The target was a bacterial anti-sigma factor antagonist.

Target sequence: MEIKKIDKKKFIIVKVSGRLDASTAPLYEEKCRSFIVEGHNKMIIDLNDLEYISSAGLRSILSIGKKIKSNNGKYLFCNLQPMVSDVFKISGFNAIFPVFNTLEDAIEEI

Starting Fv, with heavy (HC) and light (LC) chains each numbered sequentially: VH: EVQLLESGGGVVQPGGSLRLSCAASGFTFRFYAMNWVRQAPGRGLEWVSAINEDEGSTYYADSVKGRFTISRDNSKNTLYLQMNSLRAEDTAVYYCAKNVISVVAGLFRDSLDYWGQGTLVTVSS VL: DIVMTQSPLSLPVTPGEPASISCRSSQSLVDEYGNTSLDWYLQKPGQSPQLLIYLASYRDSGVPDRFSGSGSGTDFTLKISRVEAEDVGVYYCMQGFYHLYTFGQGTRLEIK

Co-folded model of the target and the binder:
């Protein structure tokens, strides 16, 4: 799993690629927490290159979401591949977190 | 209609080996973690092992660690338990159980929402 | 390991009366994410276990409202407001953090 941050001054874009599973979820949490400590409470998570997510991955997303909510921030998702989109739907994540088809749409809402 | 059907139980001598299977249907198997839970005759439930959705991450109770191997084949919608070095205390009905993945009131739910009918393993001389 | 201790282990009840089952964990079940992953299962005679209560207090789909769960931290309770004949079986509490599940010993509920 690889994580890239793109700083847009008023928000950041976090690109996550590969797999978000039990072995990689700790890295996702560590990186996103460091961004929050740096003062970034508005995040767009771009999942264009994320091929797989497990229950451990979903827990890591929920954990970061709770932290961002406690800081009155924004936590948006975009570009979900079909498998990841299906997992968001069956888990109920798409009712909790805003999900957009494109990065451009997410930028308009942040 | 989630269905889980265990098979492969039987009578085996101490030190022997046995492989259990659990055929899954009625849900998208590769999205869910799977478990084995056992129940010795007249006794309570004991969790045995779990495997994550992706065939890679496995977990074991201390009582079976090093002797049992959980695996899955997502292309066949099948969960397996390879049991080696069997002992009398391994005698039990073995259940296959499915995890749920959902969020309720902002909390992640980690329950065993569907169980199979079980398969009996008897370890005796 | 987390030890789950149920009380009582045997519970004879007259139909129509309430029942209460206690479950205590050896350590707090509240994780760093705020989850309390405490479940209650019922195993009716000759059947597989079935989920009744999850997250300490939420009823699974189809579970009658006479069943309720409560508690937090280390002490949890399952209550049946009025026991019916179909409630007979063994009740188990379970803790579950990240696939390291532990069951209580079970409480056998019987009609006397």
């Amino acid at each position: 799993m690889e994580i890239k941050k793109i700083d847009k001054k008023k928000f950041i874009i976090v690109k996550v690629s590969g797999r978000l599973d039990a072995s990689t979820a700790p890295l996702y949490e560590e990186k996103c927490r460091s961004f929050i400590v740096e003062g970034h409470n508005k995040m767009i998570i771009d999942l264009n290159d994320l091929e797989y997510i497990s229950s451990a991955g979903l827990r890591s997303i929920l954990s970061i979401g709770k932290k961002i909510k406690s800081n009155n921030g924004k936590y948006l998702f975009c570009n979900l591949q079909p498998m990841v989109s299906d997992v968001f739907k069956i888990s109920g994540f798409n009712a909790i977190f805003p999900v957009f088809n494109t990065l451009e749409d997410a930028i308009e809402e942040i | 209609e989630v269905q889980l059907l265990e098979s492969g139980g039987g009578v085996v001598q101490p030190g022997g080996s046995l492989r259990l299977s659990c055929a899954a249907s009625g849900f998208t198997f590769r999205f869910y973690a799977m478990n084995w839970v056992r129940q010795a005759p007249g006794r309570g439930l004991e969790w045995v092992s779990a495997i994550n959705e992706d065939e890679g991450s496995t977990y074991y109770a201390d009582s079976v660690k090093g002797r049992f191997t959980i695996s899955r084949d997502n292309s066949k919608n099948t969960l397996y338990l390879q049991m080696n070095s069997l002992r009398a205390e391994d005698t039990a009905v073995y259940y296959c159980a499915k995890n749920v993945i959902s969020v309720v009131a902002g909390l992640f739910r980690d329950s065993l929402d569907y169980w199979g009918q079980g398969t009996l393993v008897t370890v005796s001389s | 390991d987390i030890v789950m201790t149920q009380s009582p282990l045997s519970l004879p009840v007259t139909p129509g009366e309430p029942a209460s089952i206690s479950c205590r964990s050896s350590q707090s079940l509240v994780d760093e994410y705020g989850n309390t992953s405490l479940d209650w299962y019922l195993q009716k005679p000759g059947q597989s276990p079935q989920l009744l209560i999850y997250l300490a207090s939420y009823r699974d789909s189809g579970v009658p409202d006479r069943f309720s769960g409560s508690g937090s931290g280390t002490d949890f309770t399952l209550k049946i407001s009025r026991v019916e004949a179909e409630d007979v079986g063994v009740y188990y509490c379970m803790q579950g953090f990240y696939h390291l599940y532990t069951f209580g010993q079970g409480t056998r509920l019987e009609i006397k």

All structures and outcomes below were predicted computationally, and none was tested by experiment.

Design 1 carried HC E55L, F108L and D110L with LC N35S; predicted binding was enhanced over the starting Fv. In CDR-H3, L108 stayed against target S55 and R59 while exchanging L58 for L62, and L110 still touched R59 without the former salt bridge. HC L55 and LC S35 made no lasting contact. The contacts did not readily explain the gain, but the salt bridge appeared dispensable. This design became the reference.

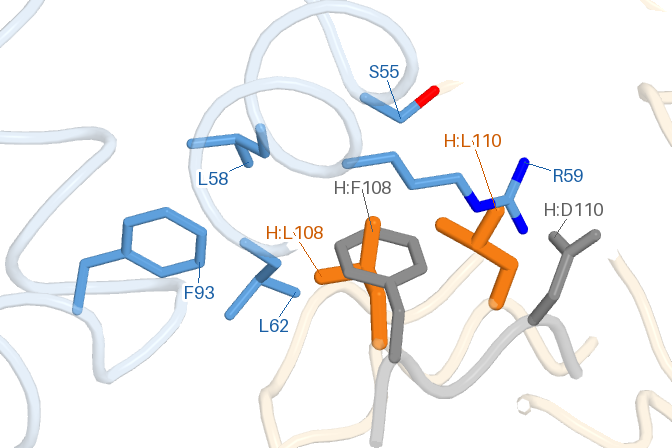
HC F108L and D110L beside target S55, L58, R59, L62 and F93, with old side chains gray, new ones orange and target residues blue. Here and below, any dashes link polar atoms that lie close in one sampled model; the text follows the consensus of the predictions, so the two can differ.

For design 2, HC E53L, D54H and I101P with LC S37T, predicted binding deteriorated sharply against the reference. No reliable complex was obtained. In CDR-H2, HC E53 had hydrogen-bonded to the target S55 backbone, which a leucine side chain cannot do, and proline may have distorted CDR-H3.

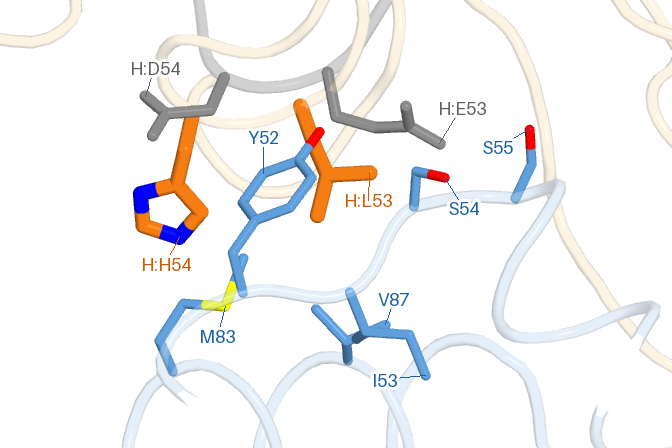
HC E53L and D54H beside target Y52, I53, S54 and S55.

In design 3, HC R30S, F31Y, S102L and G106L, modelled recognition of the target was far better. In CDR-H1, Y31 kept contact with target M83 and D86, gave up I90 and hydrogen-bonded to D86, while S30 made no steady contact. HC L102 rested against target S91, and L106 reached K66, I96 and F97, which glycine had left largely uncovered. Added nonpolar burial and the new hydrogen bond plausibly contributed, though neither was isolated. This became the reference.

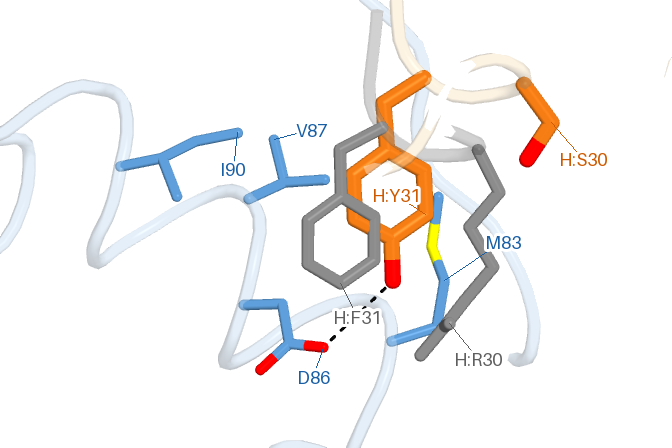
HC F31Y and R30S beside target M83, D86, V87 and I90.

With HC Y31F and LC Y33I in place, design 4 was predicted to fall far short of the reference. HC F31 spread onto target V87 and I90 but lacked the hydroxyl that bonded to D86. LC I33, in CDR-L1, retained the backbone hydrogen bond to target K66 and added L62. Broader nonpolar contact apparently did not compensate for the lost bond, or for HC L55 leaving target A22 and S23, which it touched in the reference.

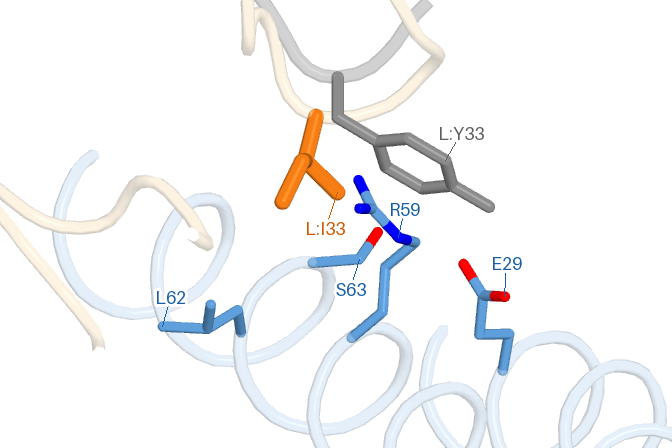
LC Y33I beside target E29, R59, L62 and S63.

Under HC Y31W and I101S, in design 5, the computed interface became much weaker. The binder could not be placed with confidence. Tryptophan lacks the hydroxyl that had engaged target D86, and serine removed nonpolar bulk beside target S55; either change could have been responsible.

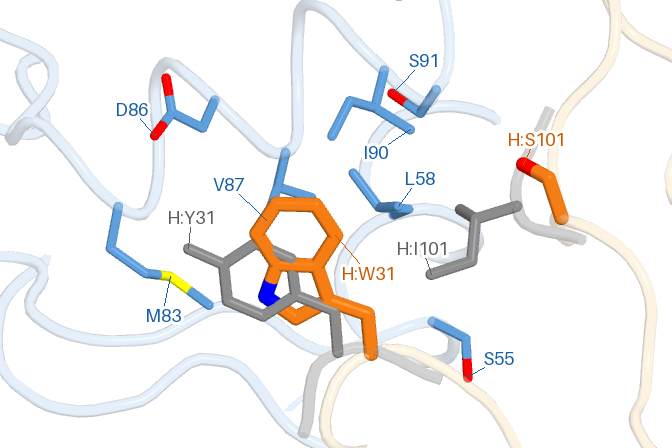
HC Y31W and I101S beside target S55, L58, M83, D86, V87, I90 and S91.

Design 6, HC E53Q, I101V, L102S and L106G, seemed to diminish predicted affinity greatly. Its binding mode was unresolved. The reversions at HC 102 and 106 removed the leucines that had covered target S91, K66, I96 and F97, and glutamine may have substituted poorly for the carboxylate at target S55.

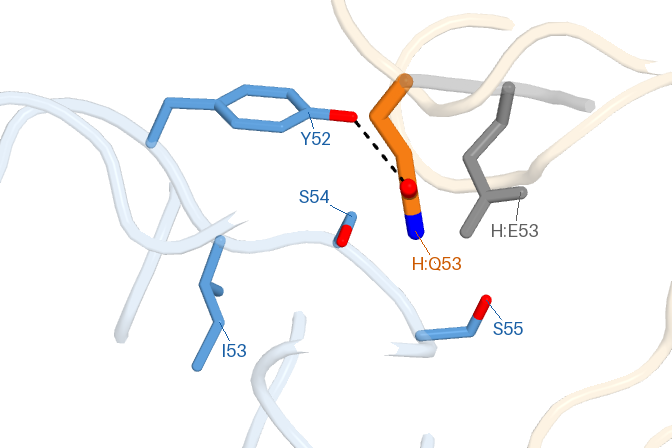
HC E53Q beside target Y52, I53, S54 and S55.

Design 7 combined HC D54M, L102S and L110Q with LC Y33L; predicted binding was markedly diminished. HC D54 had hydrogen-bonded to target S54 and the A22 backbone, whereas methionine only lay against Y52. HC S102 merely grazed target S91, Q110 remained peripheral, and LC L33 preserved the tyrosine's contacts. The lost CDR-H2 hydrogen bonds offered a likely explanation.

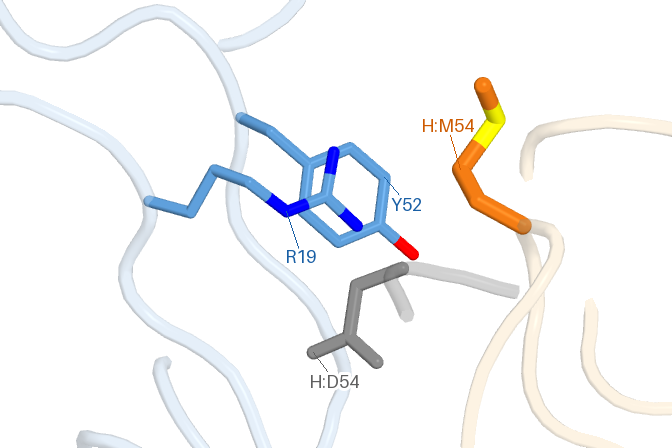
HC D54M beside target R19 and Y52, with the old binder superimposed on the new pose.

For design 8, HC E53H, D54W, L102Y and L107D, computed binding deteriorated substantially. The binder shifted: H53 bonded to target Y52 and I53 instead of S55, and W54 moved from the A22 loop to M83. HC Y102 added target G92, and D107 formed a salt bridge with K66. These gains apparently could not offset the rearrangement of CDR-H2.

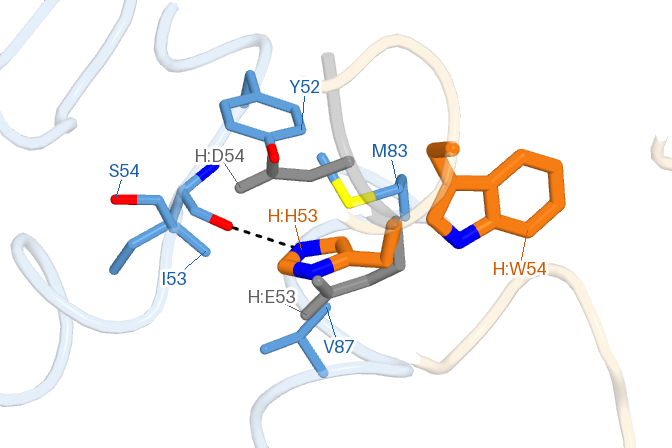
HC E53H and D54W beside target Y52, I53, S54, M83 and V87, with the old binder superimposed on the new pose.

In design 9, HC D54R and L102F, predicted recognition was much poorer. F102 met target S91 as leucine had, but R54 only brushed target R19 and Y52 and lost the aspartate's hydrogen bonds. A long cation probably fitted badly next to another arginine.

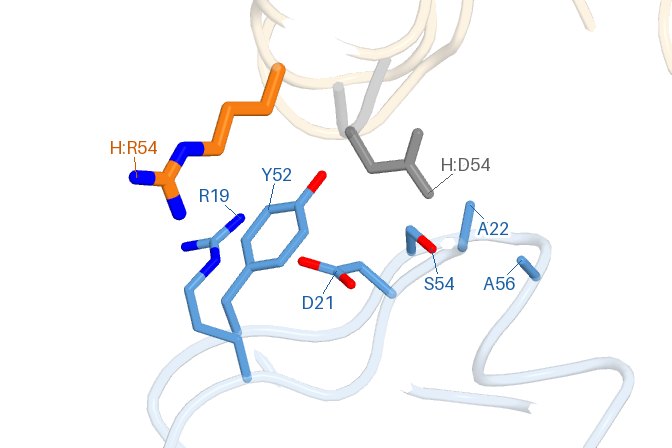
HC D54R beside target R19, D21, A22, Y52, S54 and A56.

With HC Y31F and L108F, design 10 was expected to underperform the reference by a wide margin. F108 touched the same target residues as leucine, while F31 again traded the D86 hydrogen bond for V87 and I90. HC V103 also lost its backbone bond to target S91. The parallel with design 4 suggested that the tyrosine hydroxyl mattered, although Y31F was never tested alone.

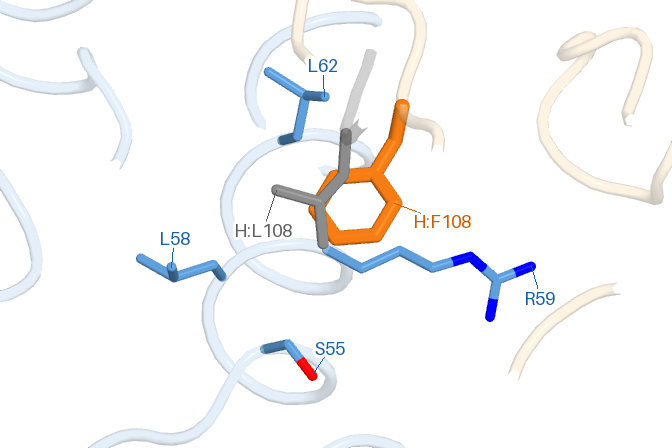
HC L108F beside target S55, L58, R59 and L62.

Under HC D54T, I101Y, V103S and L106W, in design 11, the predicted interface became far weaker. No dependable structure emerged. Threonine removed the carboxylate at target S54, serine reduced the nonpolar surface facing target L62, and the aromatic rings may have crowded CDR-H3.

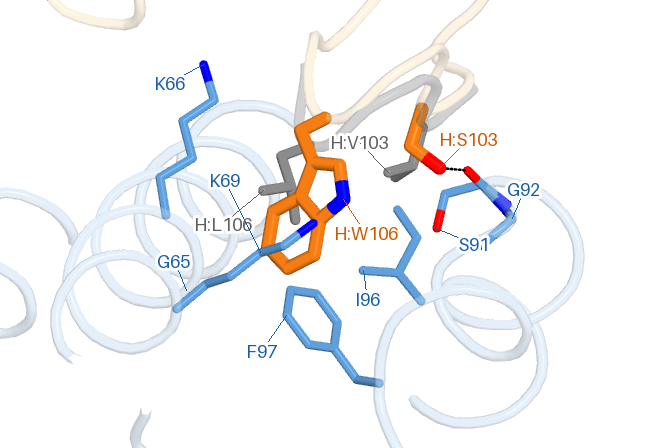
HC L106W and V103S beside target G65, K66, K69, S91, G92, I96 and F97.

Design 12, HC Y31W, L55R and L102S with LC Y98F, appeared to reduce modelled affinity severely. HC W31 lay over target D86, V87 and I90 without hydrogen-bonding, R55 abandoned A22 and S23, and S102 scarcely reached S91. LC F98, in CDR-L3, lost contact with target R59. The cost may have been spread across these sites.

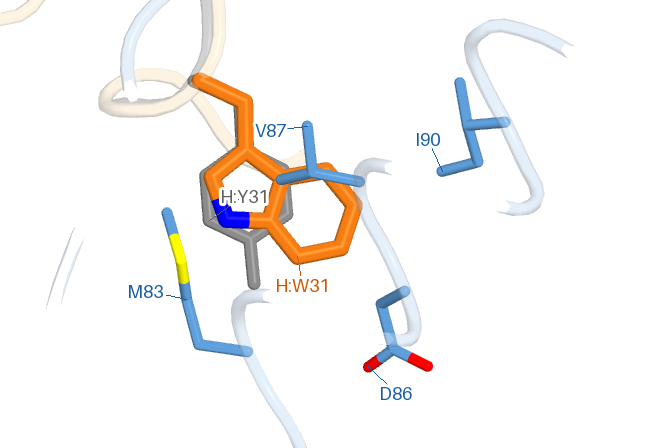
HC Y31W beside target M83, D86, V87 and I90.

Design 13 carried HC Y31W and D54N with LC Y33F and Y98F; predicted binding was greatly diminished. HC W31 and LC F98 behaved as before, and LC F33 retained its contacts. HC N54 bonded to target D21 instead of A22 and S54, suggesting that an amide of similar size did not reproduce the aspartate's role.

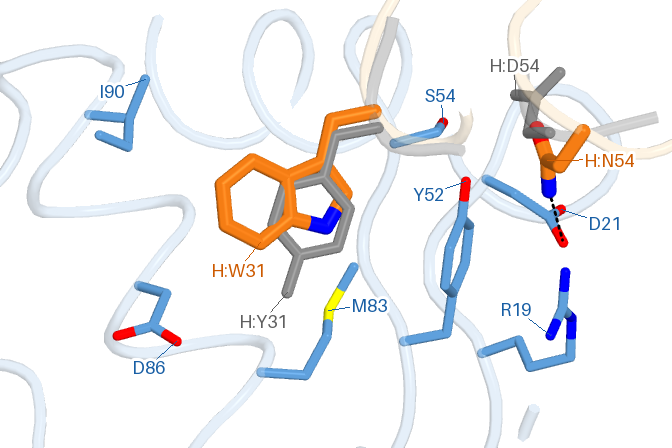
HC D54N and Y31W beside target R19, D21, Y52, S54, M83, D86 and I90.

For design 14, HC R109H with LC S37N, predicted binding improved on the reference. Neither position made steady contact with the target before or after, although HC V103 gained target I96. An indirect effect on loop conformation was possible, but the contacts did not establish one. This became the reference.

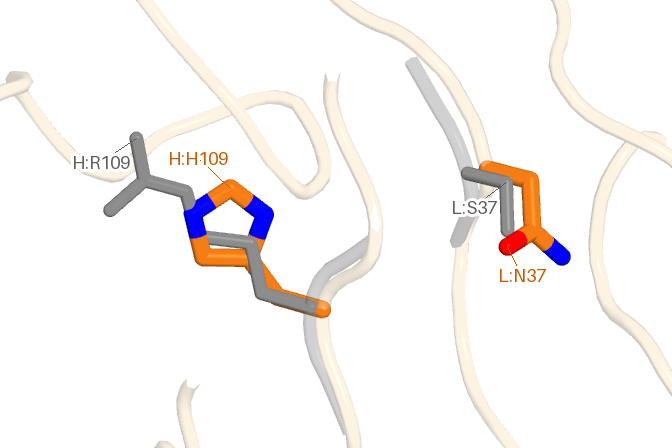
HC R109H and LC S37N, with no target residue close enough to be drawn.

In design 15, HC Y31E, Y32R, D54W and V103I, computed recognition was far poorer. The complex could not be modelled reliably. Glutamate would have faced the like charge of target D86, arginine replaced a ring resting on I90, and tryptophan removed the carboxylate that had bonded to A22 and S54. Isoleucine added bulk near target L62, S91 and I96.

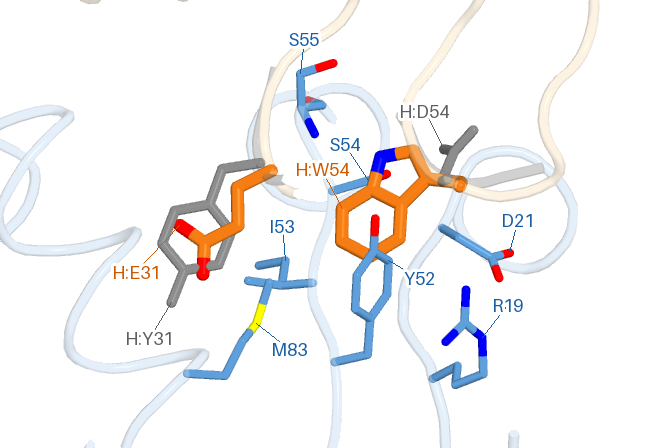
HC D54W and Y31E beside target R19, D21, Y52, S54, S55 and M83, with the variant superimposed on the earlier pose.

Design 14 was the best overall, with a confidently modelled interface and far better predicted binding than the starting Fv. It retained HC R30S, F31Y, E55L, S102L, G106L, F108L, R109H and D110L, and LC N35S and S37N.

Final sequence: VH: EVQLLESGGGVVQPGGSLRLSCAASGFTFSYYAMNWVRQAPGRGLEWVSAINEDLGSTYYADSVKGRFTISRDNSKNTLYLQMNSLRAEDTAVYYCAKNVILVVALLLHLSLDYWGQGTLVTVSS VL: DIVMTQSPLSLPVTPGEPASISCRSSQSLVDEYGSTNLDWYLQKPGQSPQLLIYLASYRDSGVPDRFSGSGSGTDFTLKISRVEAEDVGVYYCMQGFYHLYTFGQGTRLEIK

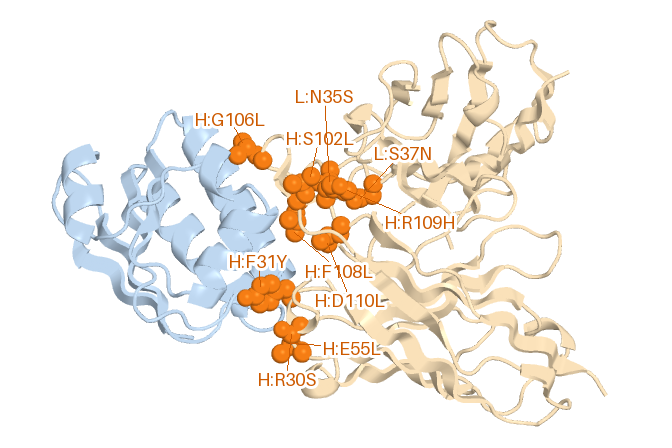
The final complex, with the target pale blue, the binder pale orange and side chains that differ from the start as orange spheres.

Because mutations were always combined, preferences at single positions remained inferences. The predictions favored hydrogen-bonding side chains at the target's polar sites: HC Y31 at D86, HC E53 at S55, and HC D54 at S54 and the A22 backbone. Across its more nonpolar surfaces they favored aliphatic residues, with HC L55 beside target A22 and S23, V103 at L62, S91 and I96, L106 at K66 and F97, and L108 along the helix from S55 to L62. The rings of HC Y32 and LC Y33 covered target I90 and the R59 to S63 region, respectively, and LC Y33 also bonded to E29 and K66. The predictions disfavored every design that replaced HC Y31, E53, D54, I101 or L102, even conservatively, and extra aromatic bulk or a new salt bridge to target K66 did not make up for those changes.